# Antibody variants against the UPF0342 protein HMPREF9708_00209

The target was HMPREF9708_00209, a UPF0342 family protein from Aerococcaceae. Its site was mostly helical, with a short stretch of loop.

Target sequence: MTNINIYDTAHQLERDLRQLPAFQNLKEALEAIQQDAEAKELYEAFQQATQKLQFSQEEPSEKMMEDLQALYGKVTENPILKKLMENEQQLSLMMEEINQIIAKPLQEIYQMPSN

Starting antibody Fv: VH: QVQLVQSGAEVKKPGASVKVSCKASGYTFTKYVINWMRQAPGQGLEWMGWIDPKDGGTTYADKFQGRVTFTLDTSISTAYMELSRLRSDDTAVYYCARGHKFLLPPKYWGQGTLVTVSS VL: DVVMTQSPLSLPVTLGQPASISCRSSQSLVDSLGLIFLHWYLQKPGQSPQLLIYLGSIRASGVPDRFSGSGSGTDFTLKISRVEAEDVGVYYCMQNPLLPWTFGQGTKLEIK

Backbone model:
């Protein structure tokens, strides 16, 4: 019982993750976007706008920020995109909890008392 | 230029109420929400909630629900925060700040109003 | 409530040296559309909070380029490449997608 293959365990985690309702719900939400023209247009427009923000590194103009605010409002009001956002948030929290579990043994080694 | 000017410092006894005003200028008052925050002496910042001048809608942090009321007078572009049943731990600087419902954090803050609650 | 945890809480720095402030959230602040709802404020002594960085990495108008924000998920960092005397004050991280909006406990930067 000492022949541990950590990569077999990691692959089992991958298989389990693919079976989670949260993962399946996210996949379904992304597919639903592709089947609804309004949701697809909003999603693509918002992705393009956020890419400009992240790529620029400069403060956007007041007009650009007003346009982003209006666009974000439309995104959060769209039922399909709202469901996507909810599923992403749920999965992100779960992934963080898993990461904390995995990191715990190493954190314990480095958590020596210091004063 | 965007400006938020708050009412002056207040000294209150426990059990009283305080009403802080926040007069906005330099922008269309109904276009942005007004946030209220507070900061106890030597402590960090705490969000109390917001009011939307467009429709008067309010959101209160649970901690303040039932004790705080946000109101407006749109004719003079002024927001108000009233905190009732004051306790000594309500001693703080109270800030208004202009923000958005979504996406953006508040950029323009009032100068702050010190409310001291003591016997 | 989302807990925002800053470290260090006190940061003495020599003028001209770099400084780094960490902020960790109890929940992800990145939405499914790629936005990072983590913001940084500086409160100089006797002043109202001043927005420094918003949406993770965007400098507010008038903020020098020696300030930068980075991070994603739940771990975020504010860096000052060369500390100036005018940088003294308390730095707060803040999140706004989840109600109630919450701030970190603050990091006091001082010149030693």
């Amino acid at each position: 019982m000492t022949n541990i293959n950590i990569y077999d365990t990691a692959h089992q985690l991958e298989r389990d993750l693919r079976q989670l309702p949260a993962f399946q719900n996210l996949k379904e939400a992304l597919e639903a976007i592709q089947q609804d023209a309004e949701a697809k247009e909003l999603y693509e427009a918002f992705q393009q706008a956020t890419q400009k923000l992240q790529f620029s590194q400069e403060e956007p103009s007041e007009k650009m920020m007003e346009d982003l605010q209006a666009l974000y409002g439309k995104v959060t009001e769209n039922p399909i995109l709202k469901k996507l956002m909810e599923n992403e948030q749920q999965l992100s929290l779960m992934m963080e909890e898993i990461n904390q579990i995995i990191a715990k043994p190493l954190q314990e080694i480095y958590q020596m008392p210091s004063n | 230029q965007v400006q938020l000017v708050q009412s002056g410092a207040e000294v209150k006894k426990p059990g009283a109420s305080v009403k802080v005003s926040c007069k906005a200028s330099g922008y269309t008052f109904t276009k942005y929400v007004i946030n209220w925050m507070r900061q106890a002496p030597g402590q960090g910042l705490e969000w109390m909630g917001w009011i939307d001048p467009k429709d008067g809608g309010t959101t209160y942090a649970d901690k303040f629900q039932g004790r705080v009321t946000f109101t407006l007078d749109t004719s003079i572009s002024t927001a108000y925060m009233e905190l009732s049943r004051l306790r000594s731990d309500d001693t703080a600087v109270y800030y208004c700040a202009r923000g958005h419902k979504f996406l953006l954090p508040p950029k323009y803050w009032g100068q702050g109003t010190l409310v001291t609650v003591s016997s | 409530d989302v807990v925002m945890t800053q470290s260090p809480l006190s940061l003495p720095v020599t003028l001209g040296q770099p400084a780094s402030i960490s902020c960790r959230s109890s929940q992800s602040l990145v939405d499914s559309l790629g936005l990072i709802f983590l913001h940084w404020y500086l409160q100089k002594p006797g002043q109202s909070p001043q927005l420094l960085i918003y949406l993770g990495s965007i400098r507010a108008s008038g903020v020098p380029d020696r300030f930068s924000g980075s991070g994603s998920g739940t771990d975020f960092t504010l860096k000052i490449s060369r500390v100036e005397a005018e940088d003294v004050g308390v730095y707060y991280c803040m999140q706004n997608p989840l109600l109630p909006w919450t701030f970190g406990q603050g990091t006091k930067l001082e010149i030693k």

All structures and outcomes here were computed rather than measured, and remain plausible but unverified. Antibody residues are marked HC (heavy chain) or LC (light chain) and numbered sequentially along each chain; unmarked residues belong to the target. Each mutant was built on, and compared with, the best design so far, called the reference.

## LC Ser28Arg/Leu33Ile/Gly34Phe

These replacements lay in CDR-L1, whose original contacts were unknown because the starting antibody could not be placed reliably. The mutant's predicted binding was on par with the reference's. Its placement was also uncertain, and the starting design stayed.

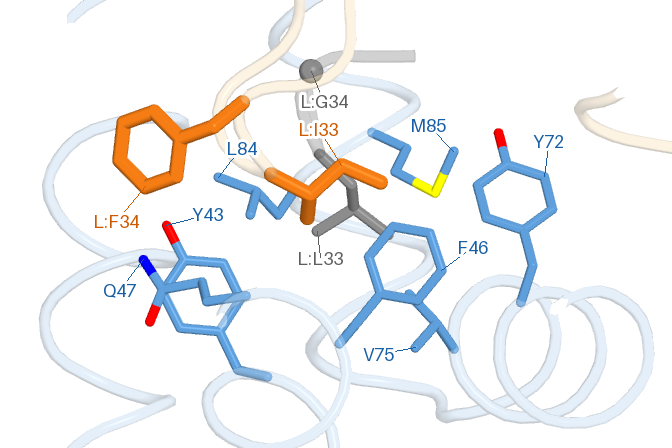
LC Leu33Ile/Gly34Phe is shown with Tyr43, Phe46 and Tyr72, with old side chains gray, new ones orange and target residues blue. These views use one predicted model apiece and draw its polar contacts as dashes; the text follows the consensus of the predictions, so the two can differ.

## LC Leu33Phe

Here LC Leu33 alone, its contacts unknown, became aromatic. The replacement seemed favorable to modelled binding and entered the reference. LC Phe33 nestled against Tyr43, Phe46, Gln47 and Val75, suggesting that a broad ring suited this largely hydrophobic patch better than branched leucine or isoleucine.

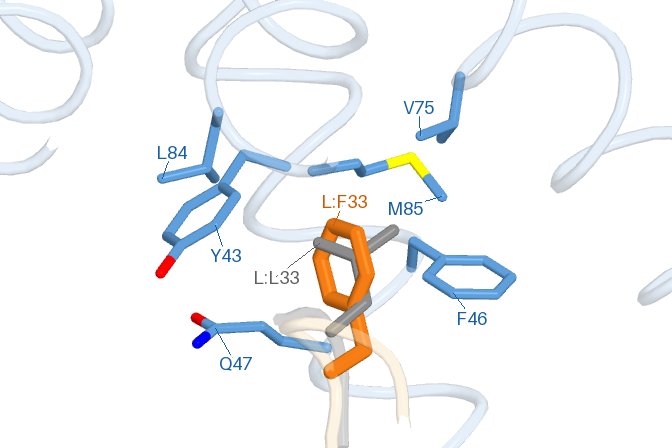
LC Leu33Phe is shown with Tyr43, Phe46, Gln47 and Val75.

## HC Leu103His and LC Ser32His

HC Leu103, in CDR-H3, had rested on Leu68, and LC Ser32 on Glu88. The two histidines did not appreciably alter the predicted association and were dropped. HC His103 met Tyr72 instead, while LC His32 hydrogen-bonded to Tyr43 and Glu88. Burying polar groups may have cost what those bonds returned.

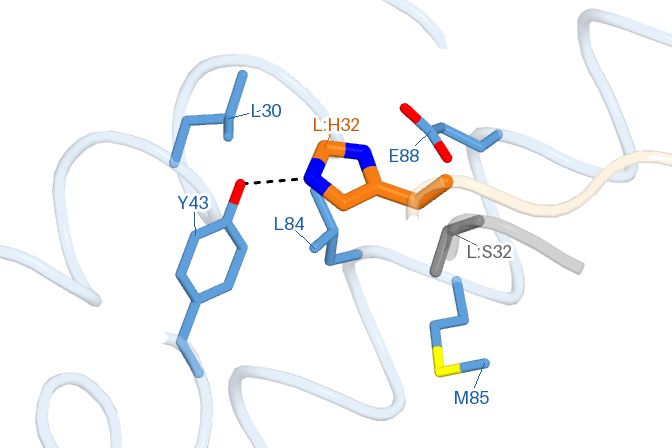
LC Ser32His appears with Tyr43, Leu84 and Glu88.

## LC Leu35Ile/Ala60Pro

LC Leu35 had lain against Phe46 and Thr50, while LC Ala60, in CDR-L2, had no lasting partner. The mutant showed essentially unchanged computed binding and was set aside. LC Ile35 kept those contacts and added Tyr72, and LC Pro60 grazed Glu59. The leucine and its isomer probably did similar work.

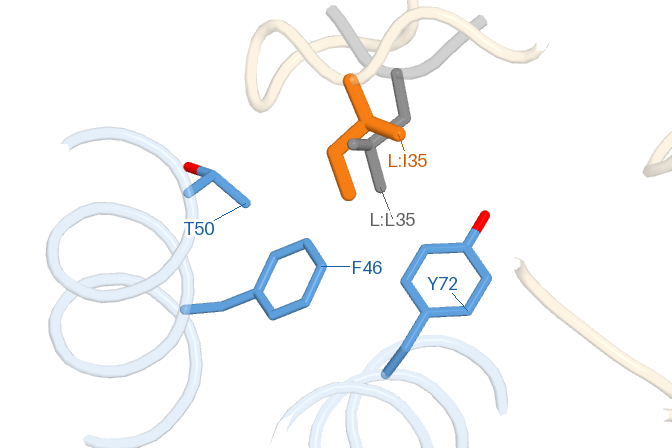
LC Leu35Ile appears with Phe46, Thr50 and Tyr72.

## LC Asp31Leu/Ser32Tyr/Leu35Ile

LC Asp31 had brushed Tyr72, LC Ser32 had touched Glu88, and LC Leu35 had met Phe46 and Thr50. Predicted binding roughly matched that of the reference, which stayed. LC Tyr32 reached Met85 and hydrogen-bonded to Gln89 and, through backbone, Glu88. Why these additions brought no gain was unclear.

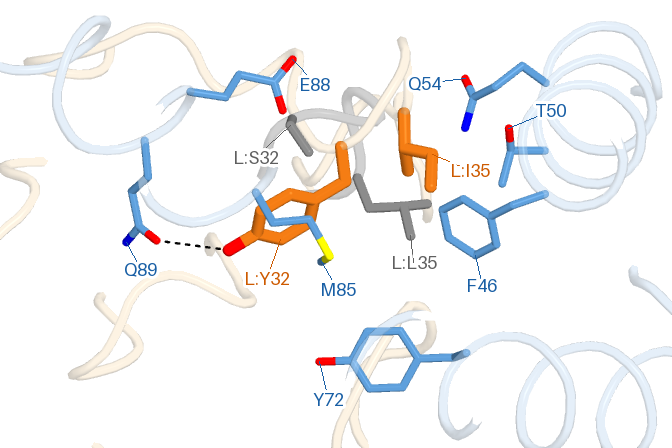
LC Ser32Tyr/Leu35Ile is drawn with Phe46, Thr50, Met85, Glu88 and Gln89.

## HC Tyr32Gln and LC Phe33Arg/Tyr54Phe/Leu55Arg

HC Tyr32, in CDR-H1, had skimmed Glu62. LC Phe33 had occupied the aromatic patch, framework LC Tyr54 had touched Pro60, and LC Leu55 had met Leu53. Together the replacements appeared unfavorable to modelled binding and were discarded. The antibody could no longer be placed reliably. Charged arginines at hydrophobic contacts were plausible causes, though neither was tested alone.

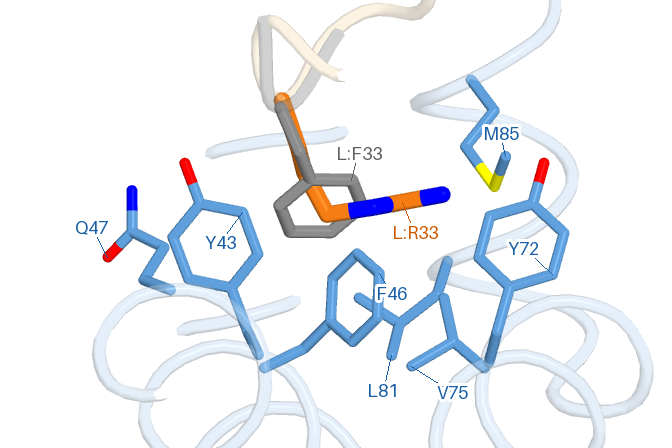
LC Phe33Arg, laid onto the reference's pose, is drawn with Tyr43, Phe46 and Gln47.

## HC Arg98Lys

HC Arg98, at the base of CDR-H3, had formed a salt bridge with Glu62. Lysine left the predicted association about the same, and arginine stayed. HC Lys98 made no persistent target contact, so the bridge probably contributed little.

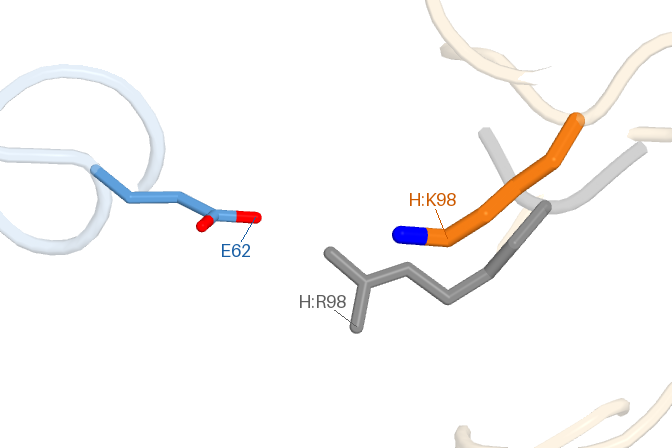
HC Arg98Lys is shown with Glu62.

## HC His100Tyr/Phe102Gly

In CDR-H3, HC His100 had leaned on Gln69 and HC Phe102 on Tyr72. The mutant showed better predicted binding and became the reference. HC Tyr100 added a hydrogen bond to Glu66. HC Gly102 and HC Leu104 made backbone hydrogen bonds to Gln69, against which the leucine now also packed. Elsewhere, LC Phe33 exchanged Val75 for Thr50. Small, flexible glycine may have let the loop settle around Gln69, but neither replacement was isolated.

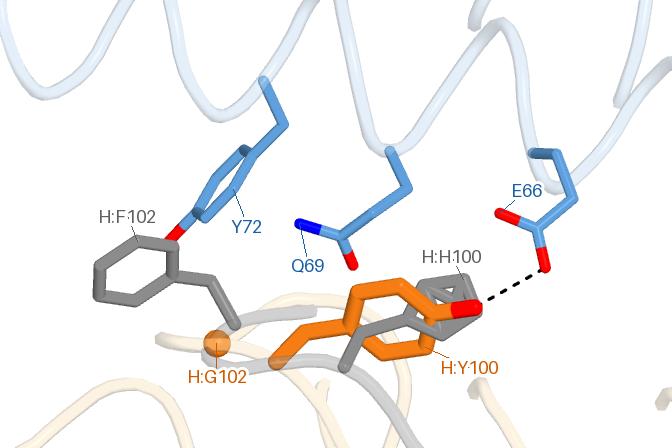
HC His100Tyr/Phe102Gly appears with Glu66, Gln69 and Tyr72.

## LC Ser28Tyr

LC Ser28 had only grazed Ser92. With tyrosine there, computed binding was level with that of the reference, which was retained. LC Tyr28 lay against Ser92 and made a backbone hydrogen bond to Gln89, contacts perhaps too peripheral to matter.

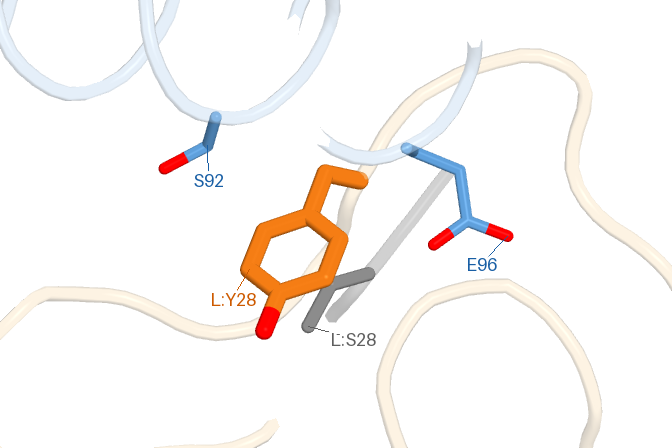
LC Ser28Tyr is drawn with Ser92 and Glu96.

## HC Gly57Asp/Tyr100His and LC Ile58Tyr/Trp101Tyr

HC Tyr100 had engaged Glu66 and Gln69, and LC Ile58, in CDR-L2, had covered Leu53 and Pro60. HC Gly57 (CDR-H2) and LC Trp101 (CDR-L3) had lacked stable partners. The combination seemed favorable to predicted binding and was carried forward.

LC Tyr58 kept the same neighbors, perhaps covering them more fully, while HC Asp57 and LC Tyr101 found none. The hydrogen bonds from HC positions 100 and 102 disappeared, so the contacts did not readily explain the gain.

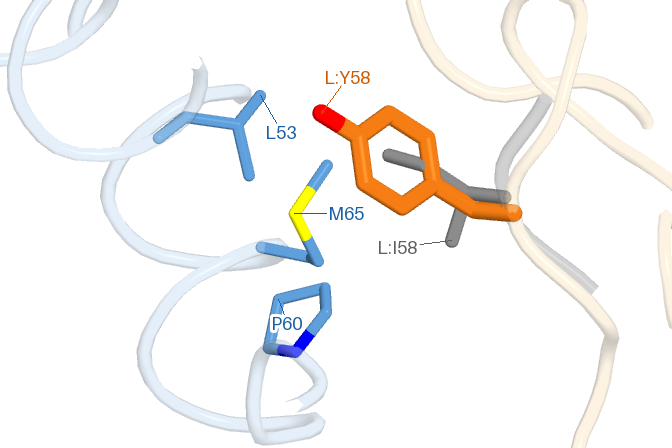
LC Ile58Tyr is shown with Leu53, Pro60 and Met65.

## HC Leu103Tyr and LC Gln27Val/Phe33Gln

HC Leu103 had sat against Leu68, Gln69 and Tyr72, LC Gln27 against Leu93, and LC Phe33 in the aromatic patch. The replacements greatly weakened the predicted association and were not kept. No dependable pose emerged. Trading the LC Phe33 ring for a polar amide was a likely cause, though the other changes may have contributed.

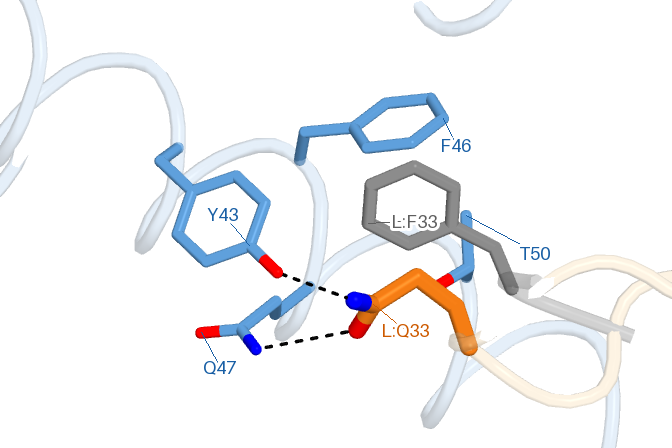
LC Phe33Gln appears with Tyr43, Phe46, Gln47 and Thr50.

## HC Gly102Phe and LC Phe33Leu/Tyr58Phe

HC Gly102 had lightly touched Gln69 and Tyr72, LC Phe33 had spanned its patch, and LC Tyr58 had covered Leu53 and Pro60. The mutant showed far poorer modelled binding and was dropped. LC Leu33 retained Tyr43 and Phe46 but lost Gln47 and Thr50, while LC Phe58 kept its partners. HC Phe102 made its own backbone hydrogen bond to Gln69, but HC Leu104 lost hold of that residue. These losses apparently outweighed new polar contacts between CDR-H1 and Glu66.

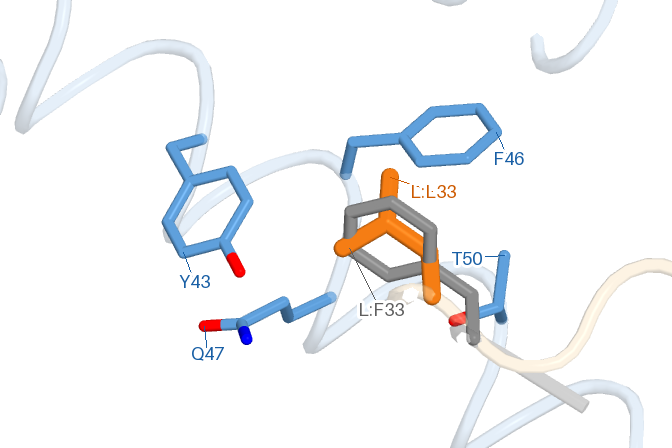
LC Phe33Leu is drawn with Tyr43, Phe46, Gln47 and Thr50.

## HC Leu104Glu and LC Leu35Ile/Arg59Lys

HC Leu104 had pressed against Met65 and Gln69, and LC Leu35 against Phe46 and Thr50, while LC Arg59 had formed a salt bridge with Glu59. Predicted binding was weaker than that of the reference, which stayed. LC Ile35 and LC Lys59 preserved those interactions. HC Glu104 kept Met65 and the backbone hydrogen bond but no longer packed against Gln69. Exchanging hydrophobic leucine for a carboxylate was the likeliest cost, although it was not tested separately.

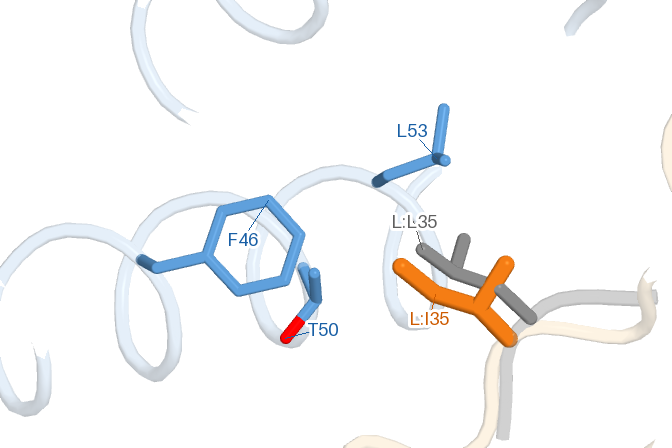
LC Leu35Ile is shown with Phe46, Thr50 and Leu53.

## LC Ser32Asn/Pro97Leu/Tyr101Trp

LC Ser32 had hydrogen-bonded to Glu88. In CDR-L3, LC Pro97 had brushed Tyr72 and LC Tyr101 had lacked a steady partner. The replacements appeared favorable to computed binding and were adopted. LC Asn32 both bonded to and lay against Glu88, while neither new CDR-L3 residue held the target. HC Lys54 gained a salt bridge with Glu77, and HC Gly102 regained its backbone hydrogen bond to Gln69. The benefit may therefore have been partly indirect, and no single replacement could be credited.

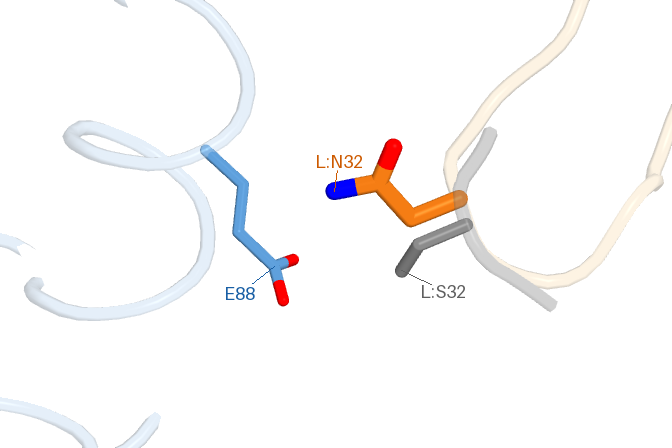
LC Ser32Asn appears with Glu88.

## The resulting design and what the target favored

That last mutant was the overall best, combining HC Gly57Asp/Phe102Gly with LC Ser32Asn/Leu33Phe/Ile58Tyr/Pro97Leu. Its predicted binding was far better than the starting design's, although confidence in its interface was moderate.

Final sequence: VH: QVQLVQSGAEVKKPGASVKVSCKASGYTFTKYVINWMRQAPGQGLEWMGWIDPKDGDTTYADKFQGRVTFTLDTSISTAYMELSRLRSDDTAVYYCARGHKGLLPPKYWGQGTLVTVSS VL: DVVMTQSPLSLPVTLGQPASISCRSSQSLVDNFGLIFLHWYLQKPGQSPQLLIYLGSYRASGVPDRFSGSGSGTDFTLKISRVEAEDVGVYYCMQNLLLPWTFGQGTKLEIK

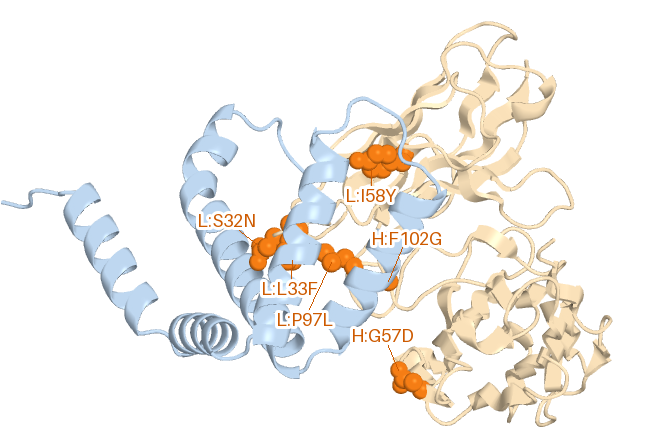
The whole final complex shows the target in pale blue, the antibody in pale orange, and side chains differing from the start as orange spheres.

The predictions most clearly favored phenylalanine at LC position 33, against Tyr43, Phe46, Gln47 and Thr50. Grouped replacements also supported a small HC Gly102 beside hydrophobic HC Leu103 and HC Leu104, together covering Met65, Leu68 and Tyr72 and making backbone hydrogen bonds to Gln69. More tentatively, they favored aromatic LC Tyr58 over Leu53 and Pro60, and polar LC Asn32 at Glu88.

Extra hydrogen bonds did not reliably help. The predictions argued against combinations that put an aliphatic, polar or charged side chain in place of LC Phe33, restored bulk at HC position 102, or introduced an acid at HC position 104.